Engineer: A phenylalanine on a helix, beside an open strand edge, marks this site on acireductone dioxygenase from Rhodobacterales.

The target is: MPSTGNSVVIHSALANVADFKALVERCMPDQGCVEVQNDQSGKEHSWHQHDSDETIVVLDGQLLFYWEGGEVVCGSGDVIELPRGVRHGSKASFGDVRYLISFAKVDLTR

The starting 91-residue minibinder is: MNEFFLEVLSNLSSDTRELIFDILESFANVEIESEENDRFGPFIRFVLRSDDVEQQLWIYARDGNAVFLNGRGKYEYSFDPESGRIRVYPV

A model of the two together, with the target as the first chain:
Amino acid sequence: MPSTGNSVVIHSALANVADFKALVERCMPDQGCVEVQNDQSGKEHSWHQHDSDETIVVLDGQLLFYWEGGEVVCGSGDVIELPRGVRHGSKASFGDVRYLISFAKVDLTR
Amino acid sequence: MNEFFLEVLSNLSSDTRELIFDILESFANVEIESEENDRFGPFIRFVLRSDDVEQQLWIYARDGNAVFLNGRGKYEYSFDPESGRIRVYPV
Repeated sequence: MPSTGNSVVIHSALANVADFKALVERCMPDQGCVEVQNDQSGKEHSWHQHDSDETIVVLDGQLLFYWEGGEVVCGSGDVIELPRGVRHGSKASFGDVRYLISFAKVDLTR
Repeated sequence: MNEFFLEVLSNLSSDTRELIFDILESFANVEIESEENDRFGPFIRFVLRSDDVEQQLWIYARDGNAVFLNGRGKYEYSFDPESGRIRVYPV
């Protein structure tokens, strides 16, 4: 039985990763953190979940991102909206990847 | 500033390093600590204070990961050493 509806949303090439400082500032929650993560080729963060919404922006390289509703390969500028409680994982399947995680729901369409 | 601090800075991308220095310059008080954890080894924690603002910045010695933490008031921290993620909860 598939999960109830599509909870993860992927935006292709939405973020302007060339303006790194502006991106971090836009993603910074009032209370919480932004993490810049570097995963070496083959690194995997297998099936887990979090109690908060997350916004993930791929900066360089490609990230295999998977959840119970599907999987996607995200590249530079792609944005992943990850609702709290969604089981998911990620893998640096295509070489090193650098990405940003905001531990909040961030609207990067504006 | 010691040899460990210089090593950590050298592992960062240039845009991350530039942002870190911009942040450090914007605060009147900067406290620098080095800490260890079982999974990721040593890391550097900056506690940055001005009037009514407190912020933290964590940089791991391995992997070149950086965590920019925005924290005002009283907070509880949950640290996942396997992923290097910090969760901040207001109290």

Analyst: All structures and outcomes here are predicted, not measured. Binder strand 4 pairs with that edge, helix 2 covers target Phe20, and strand 6 reaches target Ile101. Each step mutates the reference, the best binder so far.

Engineer: Would Asn65 to Gln with Gly84 to Tyr bind more weakly or more strongly?

Analyst: More weakly, by prediction. On strand 4, the longer Gln65 trades hydrogen bonds with target Asn38 for one with target Glu35, and binder Gly64 lets go of Asn38 too. Tyr84 only grazes target Lys43. The strand's end probably loosens, though either mutation could contribute.

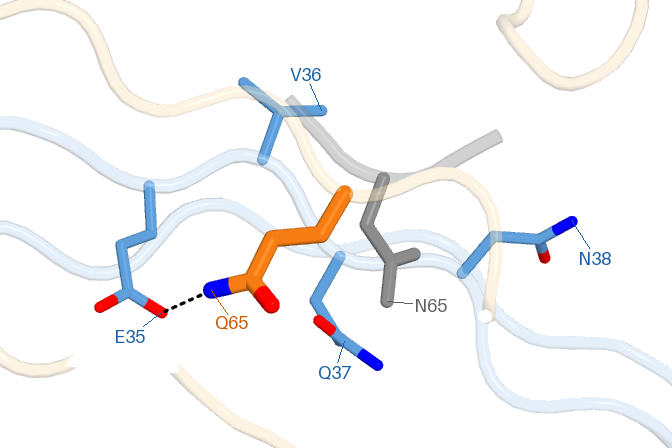
Asn65 to Gln by target Glu35, Gln37 and Asn38, with the old side chain gray, the new orange and target residues blue. The close-ups each come from a single predicted structure, whose polar contacts are dashed; only those that persist from model to model count as bonds in the text.

Engineer: Is Val67 to Ile with Arg85 to Lys affinity-enhancing, reducing or neutral?

Analyst: Neutral in the model, so neither is kept. Ile67 covers target Cys33 and Glu35 as valine does, while binder position 85 exchanges target Ile101 for His45.

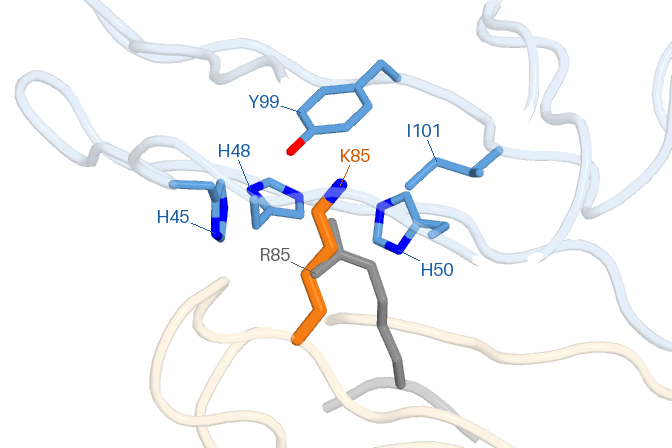
Arg85 to Lys by target His45 and Ile101, with the old binder laid onto the new pose.

Engineer: Do Ala66 to Ser, Tyr75 to Arg and Arg87 to His leave binding increased, decreased or unchanged?

Analyst: Predicted binding is greatly decreased. In the reference, Ala66 pairs with target Val36, Tyr75 bonds to target Gln31, and Arg87 rests on target Phe103. The variant cannot be placed reliably, so no single cause emerges.

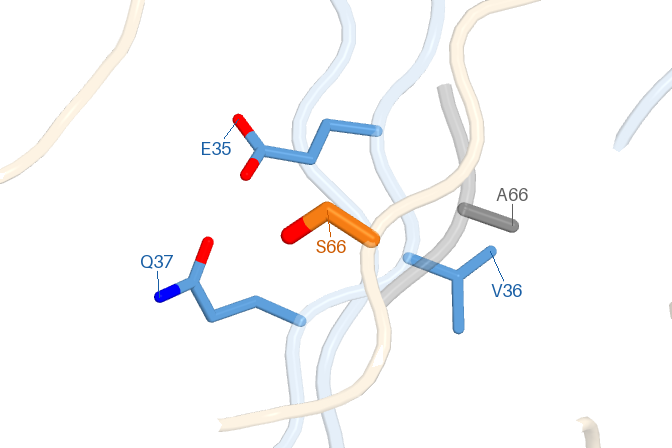
Ala66 to Ser by target Glu35, Val36 and Gln37, with the variant laid onto the earlier pose.

Engineer: Does Leu19 to Met outperform the reference?

Analyst: No, it is predicted to underperform badly, with no dependable pose. On helix 2, Leu19 nestles among target Phe20, Lys21 and Val24. Methionine is also hydrophobic, so leucine's branched, less flexible shape probably matters.

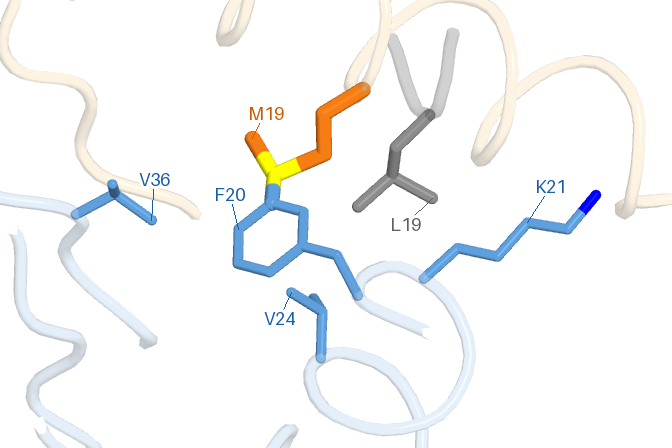
Leu19 to Met by target Phe20, Lys21 and Val24.

Engineer: What is the expected effect of Asp15 to Ile, Thr16 to Ile and Tyr75 to Glu?

Analyst: They are expected to diminish binding sharply, and the pose becomes uncertain. They remove Asp15's salt bridge to target Arg98 and the ring lying against target Gln31. Either loss could matter, as could the bulkier Ile16.

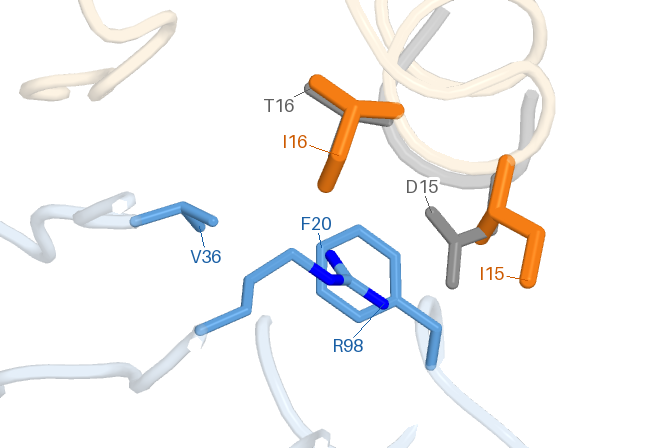
Asp15 to Ile and Thr16 to Ile by target Phe20, Val36 and Arg98, with the variant laid onto the earlier pose.

Engineer: Does Arg85 to Phe lose or gain affinity?

Analyst: It gains predicted affinity and becomes the reference. On strand 6, arginine leans on target Ile101, whereas the ring also reaches target Gln37 and His45, and binder Ser83 now meets target His48. An aromatic face seems to fill this histidine-lined patch better.

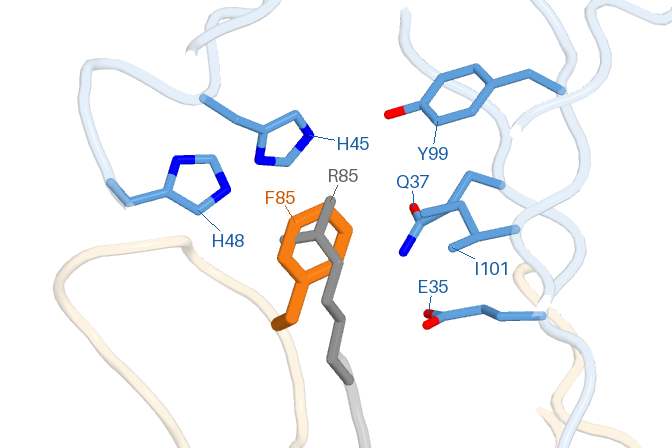
Arg85 to Phe by target Gln37, His45, His48 and Ile101, with the old binder laid onto the new pose.

Engineer: Would Ser13 to Ala, Ala66 to Val and Tyr75 to Trp weaken or strengthen binding?

Analyst: Strengthen it, the model suggests, and all three carry forward. Ala13 loses a hydrogen bond to target Arg98, but binder Thr16 gains one. Val66 keeps the backbone pairing, and Trp75 lies against target Gln31 and Gly32 without tyrosine's hydrogen bonds. The credit cannot be divided.

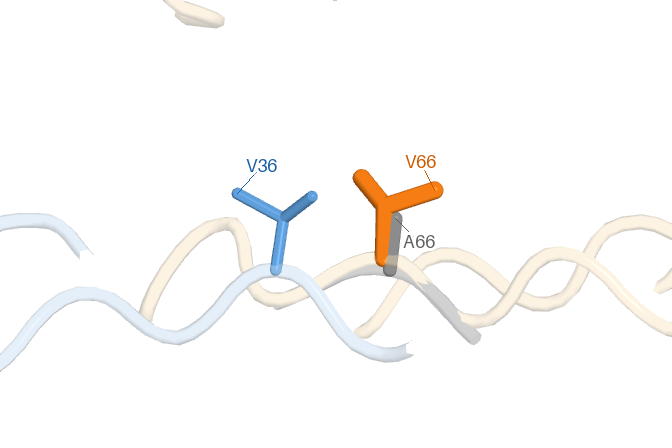
Ala66 to Val by target Val36.

Engineer: How would you categorise Gly84 to Asp with Arg87 to Leu?

Analyst: Affinity-enhancing, as computed, so both join the reference. Asp84 adds a salt bridge to target Lys43 and a backbone hydrogen bond to target His45. Leu87 gives up arginine's contacts with target His50, Glu54 and Phe103. The new bonds may outweigh that loss, but neither mutation is isolated.

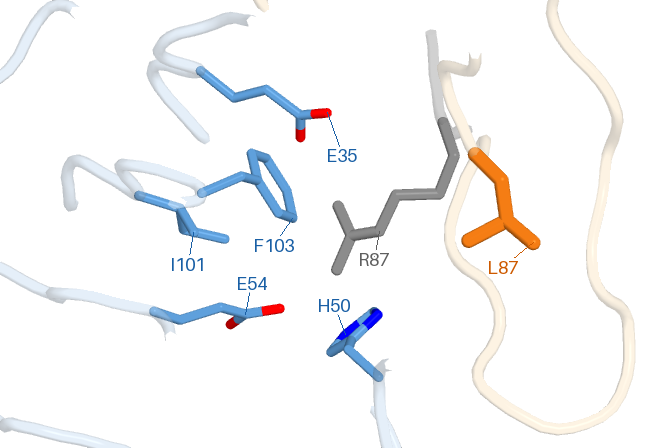
Arg87 to Leu by target His50, Glu54 and Phe103.

Engineer: How does binding change with Thr16 to Glu and Leu87 to Gln?

Analyst: It decreases in the prediction. Glu16 turns a hydrogen bond with target Arg98 into a salt bridge, and Gln87 reaches target Phe103. However, binder Asn65 loses a bond to target Asn38, and binder Phe68 leaves target Met28, which may cost more.

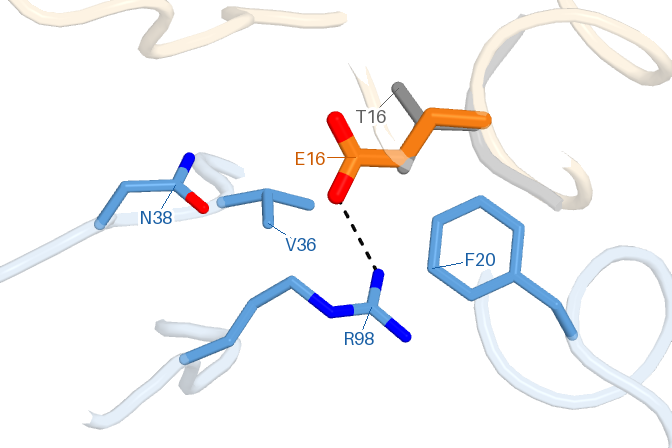
Thr16 to Glu by target Phe20, Val36, Asn38 and Arg98.

Engineer: Do Leu19 to Ile, Leu69 to Ile and Phe85 to Leu beat the reference?

Analyst: No, modelled binding falls short. Ile19 keeps leucine's partners, but Ile69 only brushes target Cys33, and Leu85 loses the ring's packing against target His45, His48 and Ile101. Thinner packing is the likely cost.

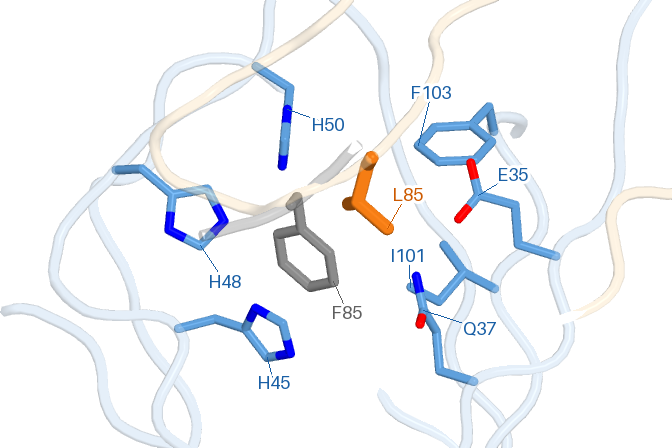
Phe85 to Leu by target Gln37, His45, His48 and Ile101.

Engineer: What should I expect from Thr16 to Glu, Leu69 to Lys and Ile86 to Leu?

Analyst: Binding is expected to drop steeply. Lys69 abandons target Cys33 for a salt bridge with target Glu35, and Leu86 makes no lasting contact. Glu16 bonds to target Arg98 and Asn38, but the same contacts of binder Asn65 and Phe68 disappear.

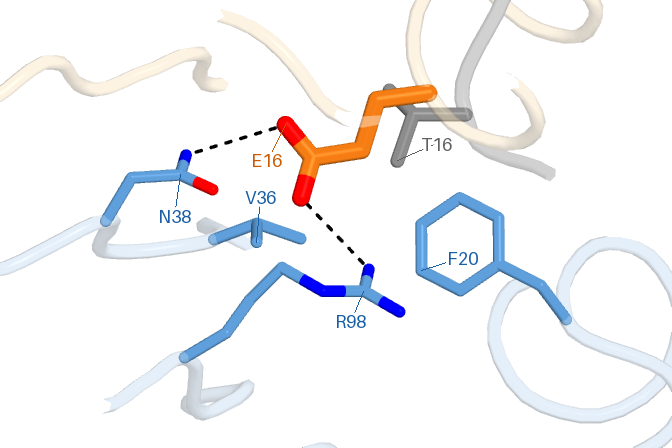
Thr16 to Glu with target Phe20, Val36, Asn38 and Arg98.

Engineer: Do just Thr16 to Glu and Ile86 to Leu gain or lose affinity?

Analyst: They lose predicted affinity. The bridge to target Arg98 again comes with those strand 4 losses, while either side chain at binder position 86 merely skims target Glu35. The drop is milder with Leu69 retained, suggesting that lysine there adds harm.

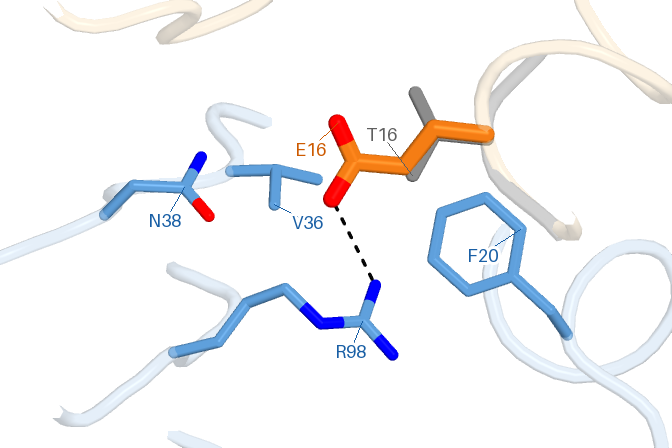
Thr16 to Glu near target Phe20, Val36, Asn38 and Arg98.

Engineer: Would Asp22 to Glu bind more weakly or more strongly?

Analyst: Probably neither; the predictions are roughly equal, so the reference stays. The longer side chain on helix 2 forms a salt bridge with target Lys21, which aspartate hardly reaches. Competition from water may make that pair worth little.

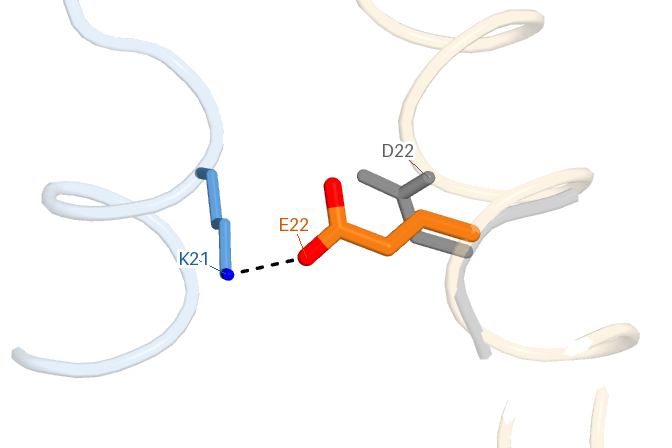
Asp22 to Glu by target Lys21.

Engineer: Is Ala13 to Leu with Asp84 to Gly enhancing, reducing or neutral?

Analyst: Affinity-reducing, as modelled. In its loop, Leu13 touches target Arg98 as alanine does, while Gly84 loses the bonds to target Lys43 and His45. That points toward Asp84 being useful, without clearing Leu13.

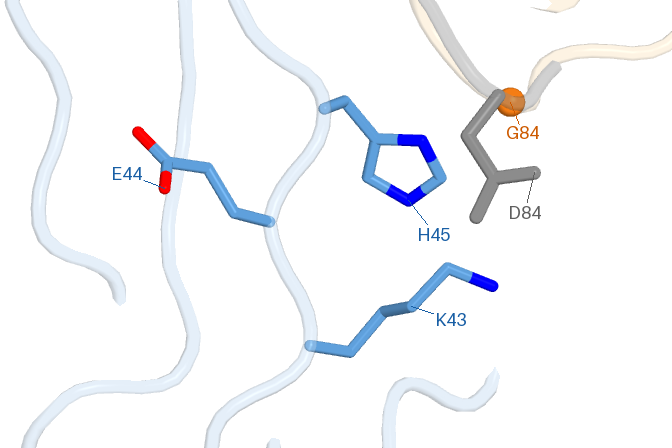
Asp84 to Gly by target Lys43, Glu44 and His45.

Engineer: How would you classify binding after Asp22 to Glu and Ser34 to Asp?

Analyst: Decreased, by prediction. Glu22 again pairs with target Lys21 and is neutral alone, so suspicion falls on Asp34. That strand 1 position has no stable target contact before or after, so the contacts leave this unexplained.

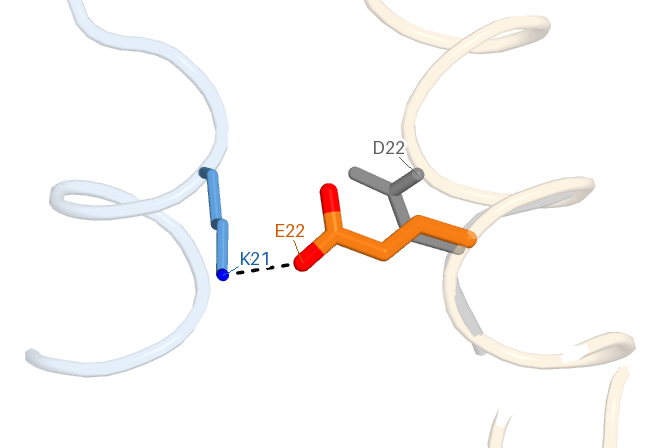
Asp22 to Glu near target Lys21.

Engineer: Does Thr16 to Glu with Gly64 to Leu outperform the reference?

Analyst: No, it underperforms in the model. Leu64 keeps the backbone bond to target Asn38 and Glu16 bridges to target Arg98, but binder Asn65 and Phe68 lose the same contacts. Every Glu16 variant shows this, suggesting that it disturbs strand 4, although it never appears alone.

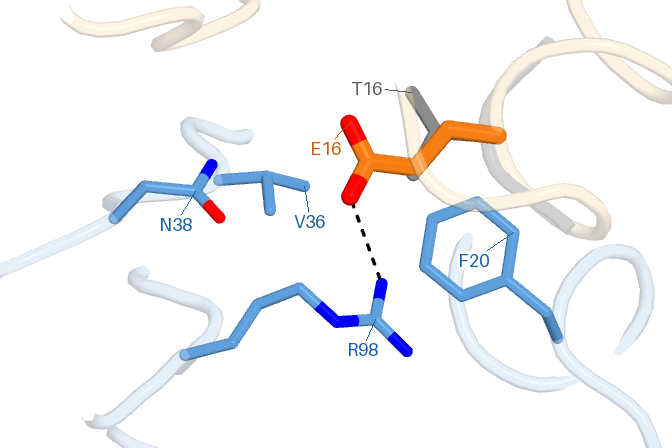
Thr16 to Glu beside target Phe20, Val36, Asn38 and Arg98.

Engineer: What is the expected effect of Asn65 to Phe?

Analyst: It is expected to diminish binding greatly. Asparagine hydrogen-bonds to target Gln37 and Asn38. The ring lies against target Glu35 and Gln37 but cannot make those bonds, and packing apparently is no substitute.

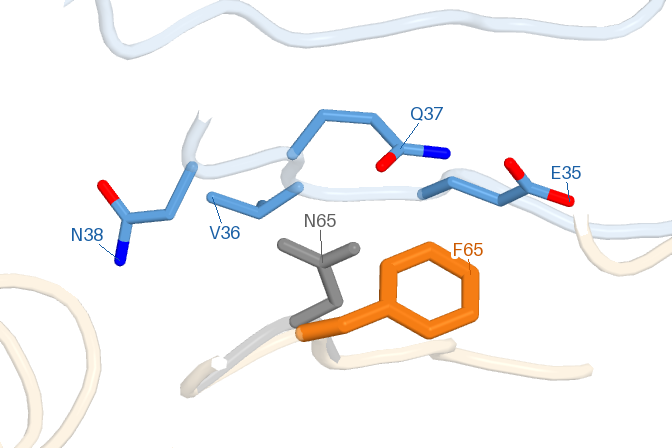
Asn65 to Phe by target Glu35, Gln37 and Asn38.

Engineer: Which design is best overall?

Analyst: The one carrying Ser13 to Ala, Ala66 to Val, Tyr75 to Trp, Gly84 to Asp, Arg85 to Phe and Arg87 to Leu, predicted to bind far better than the start.

Its sequence is: MNEFFLEVLSNLASDTRELIFDILESFANVEIESEENDRFGPFIRFVLRSDDVEQQLWIYARDGNVVFLNGRGKWEYSFDPESDFILVYPV

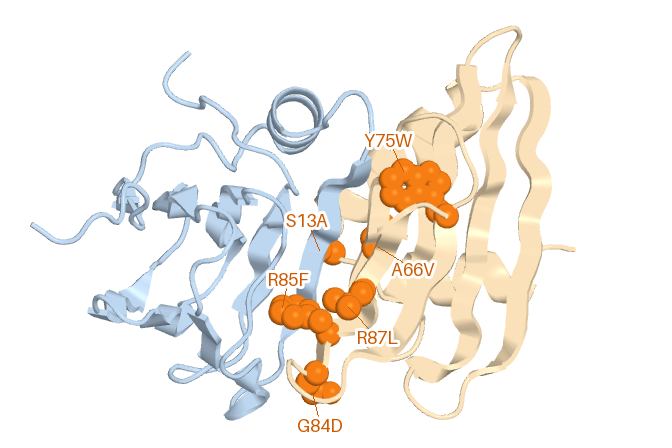
The final complex, with the target pale blue, the binder pale orange and side chains that differ from the start as orange spheres.

Engineer: What does this target want from a binder?

Analyst: The predictions favor a strand paired with target Gly32, Val34 and Val36, carrying a short amide, Asn65, for target Gln37 and Asn38, and a hydrophobic Leu69 for target Cys33. On helix 2, they favor Leu19 against target Phe20 and Val24, with Asp15 and Thr16 meeting target Arg98. On strand 6, they favor aromatic Phe85 against target His45, His48 and Ile101, and probably acidic Asp84 beside target Lys43.

They disfavor methionine at binder position 19, phenylalanine at 65, and probably lysine at 69 and glutamate at 16. An added salt bridge is no sure gain, especially when the paired strand loses contacts.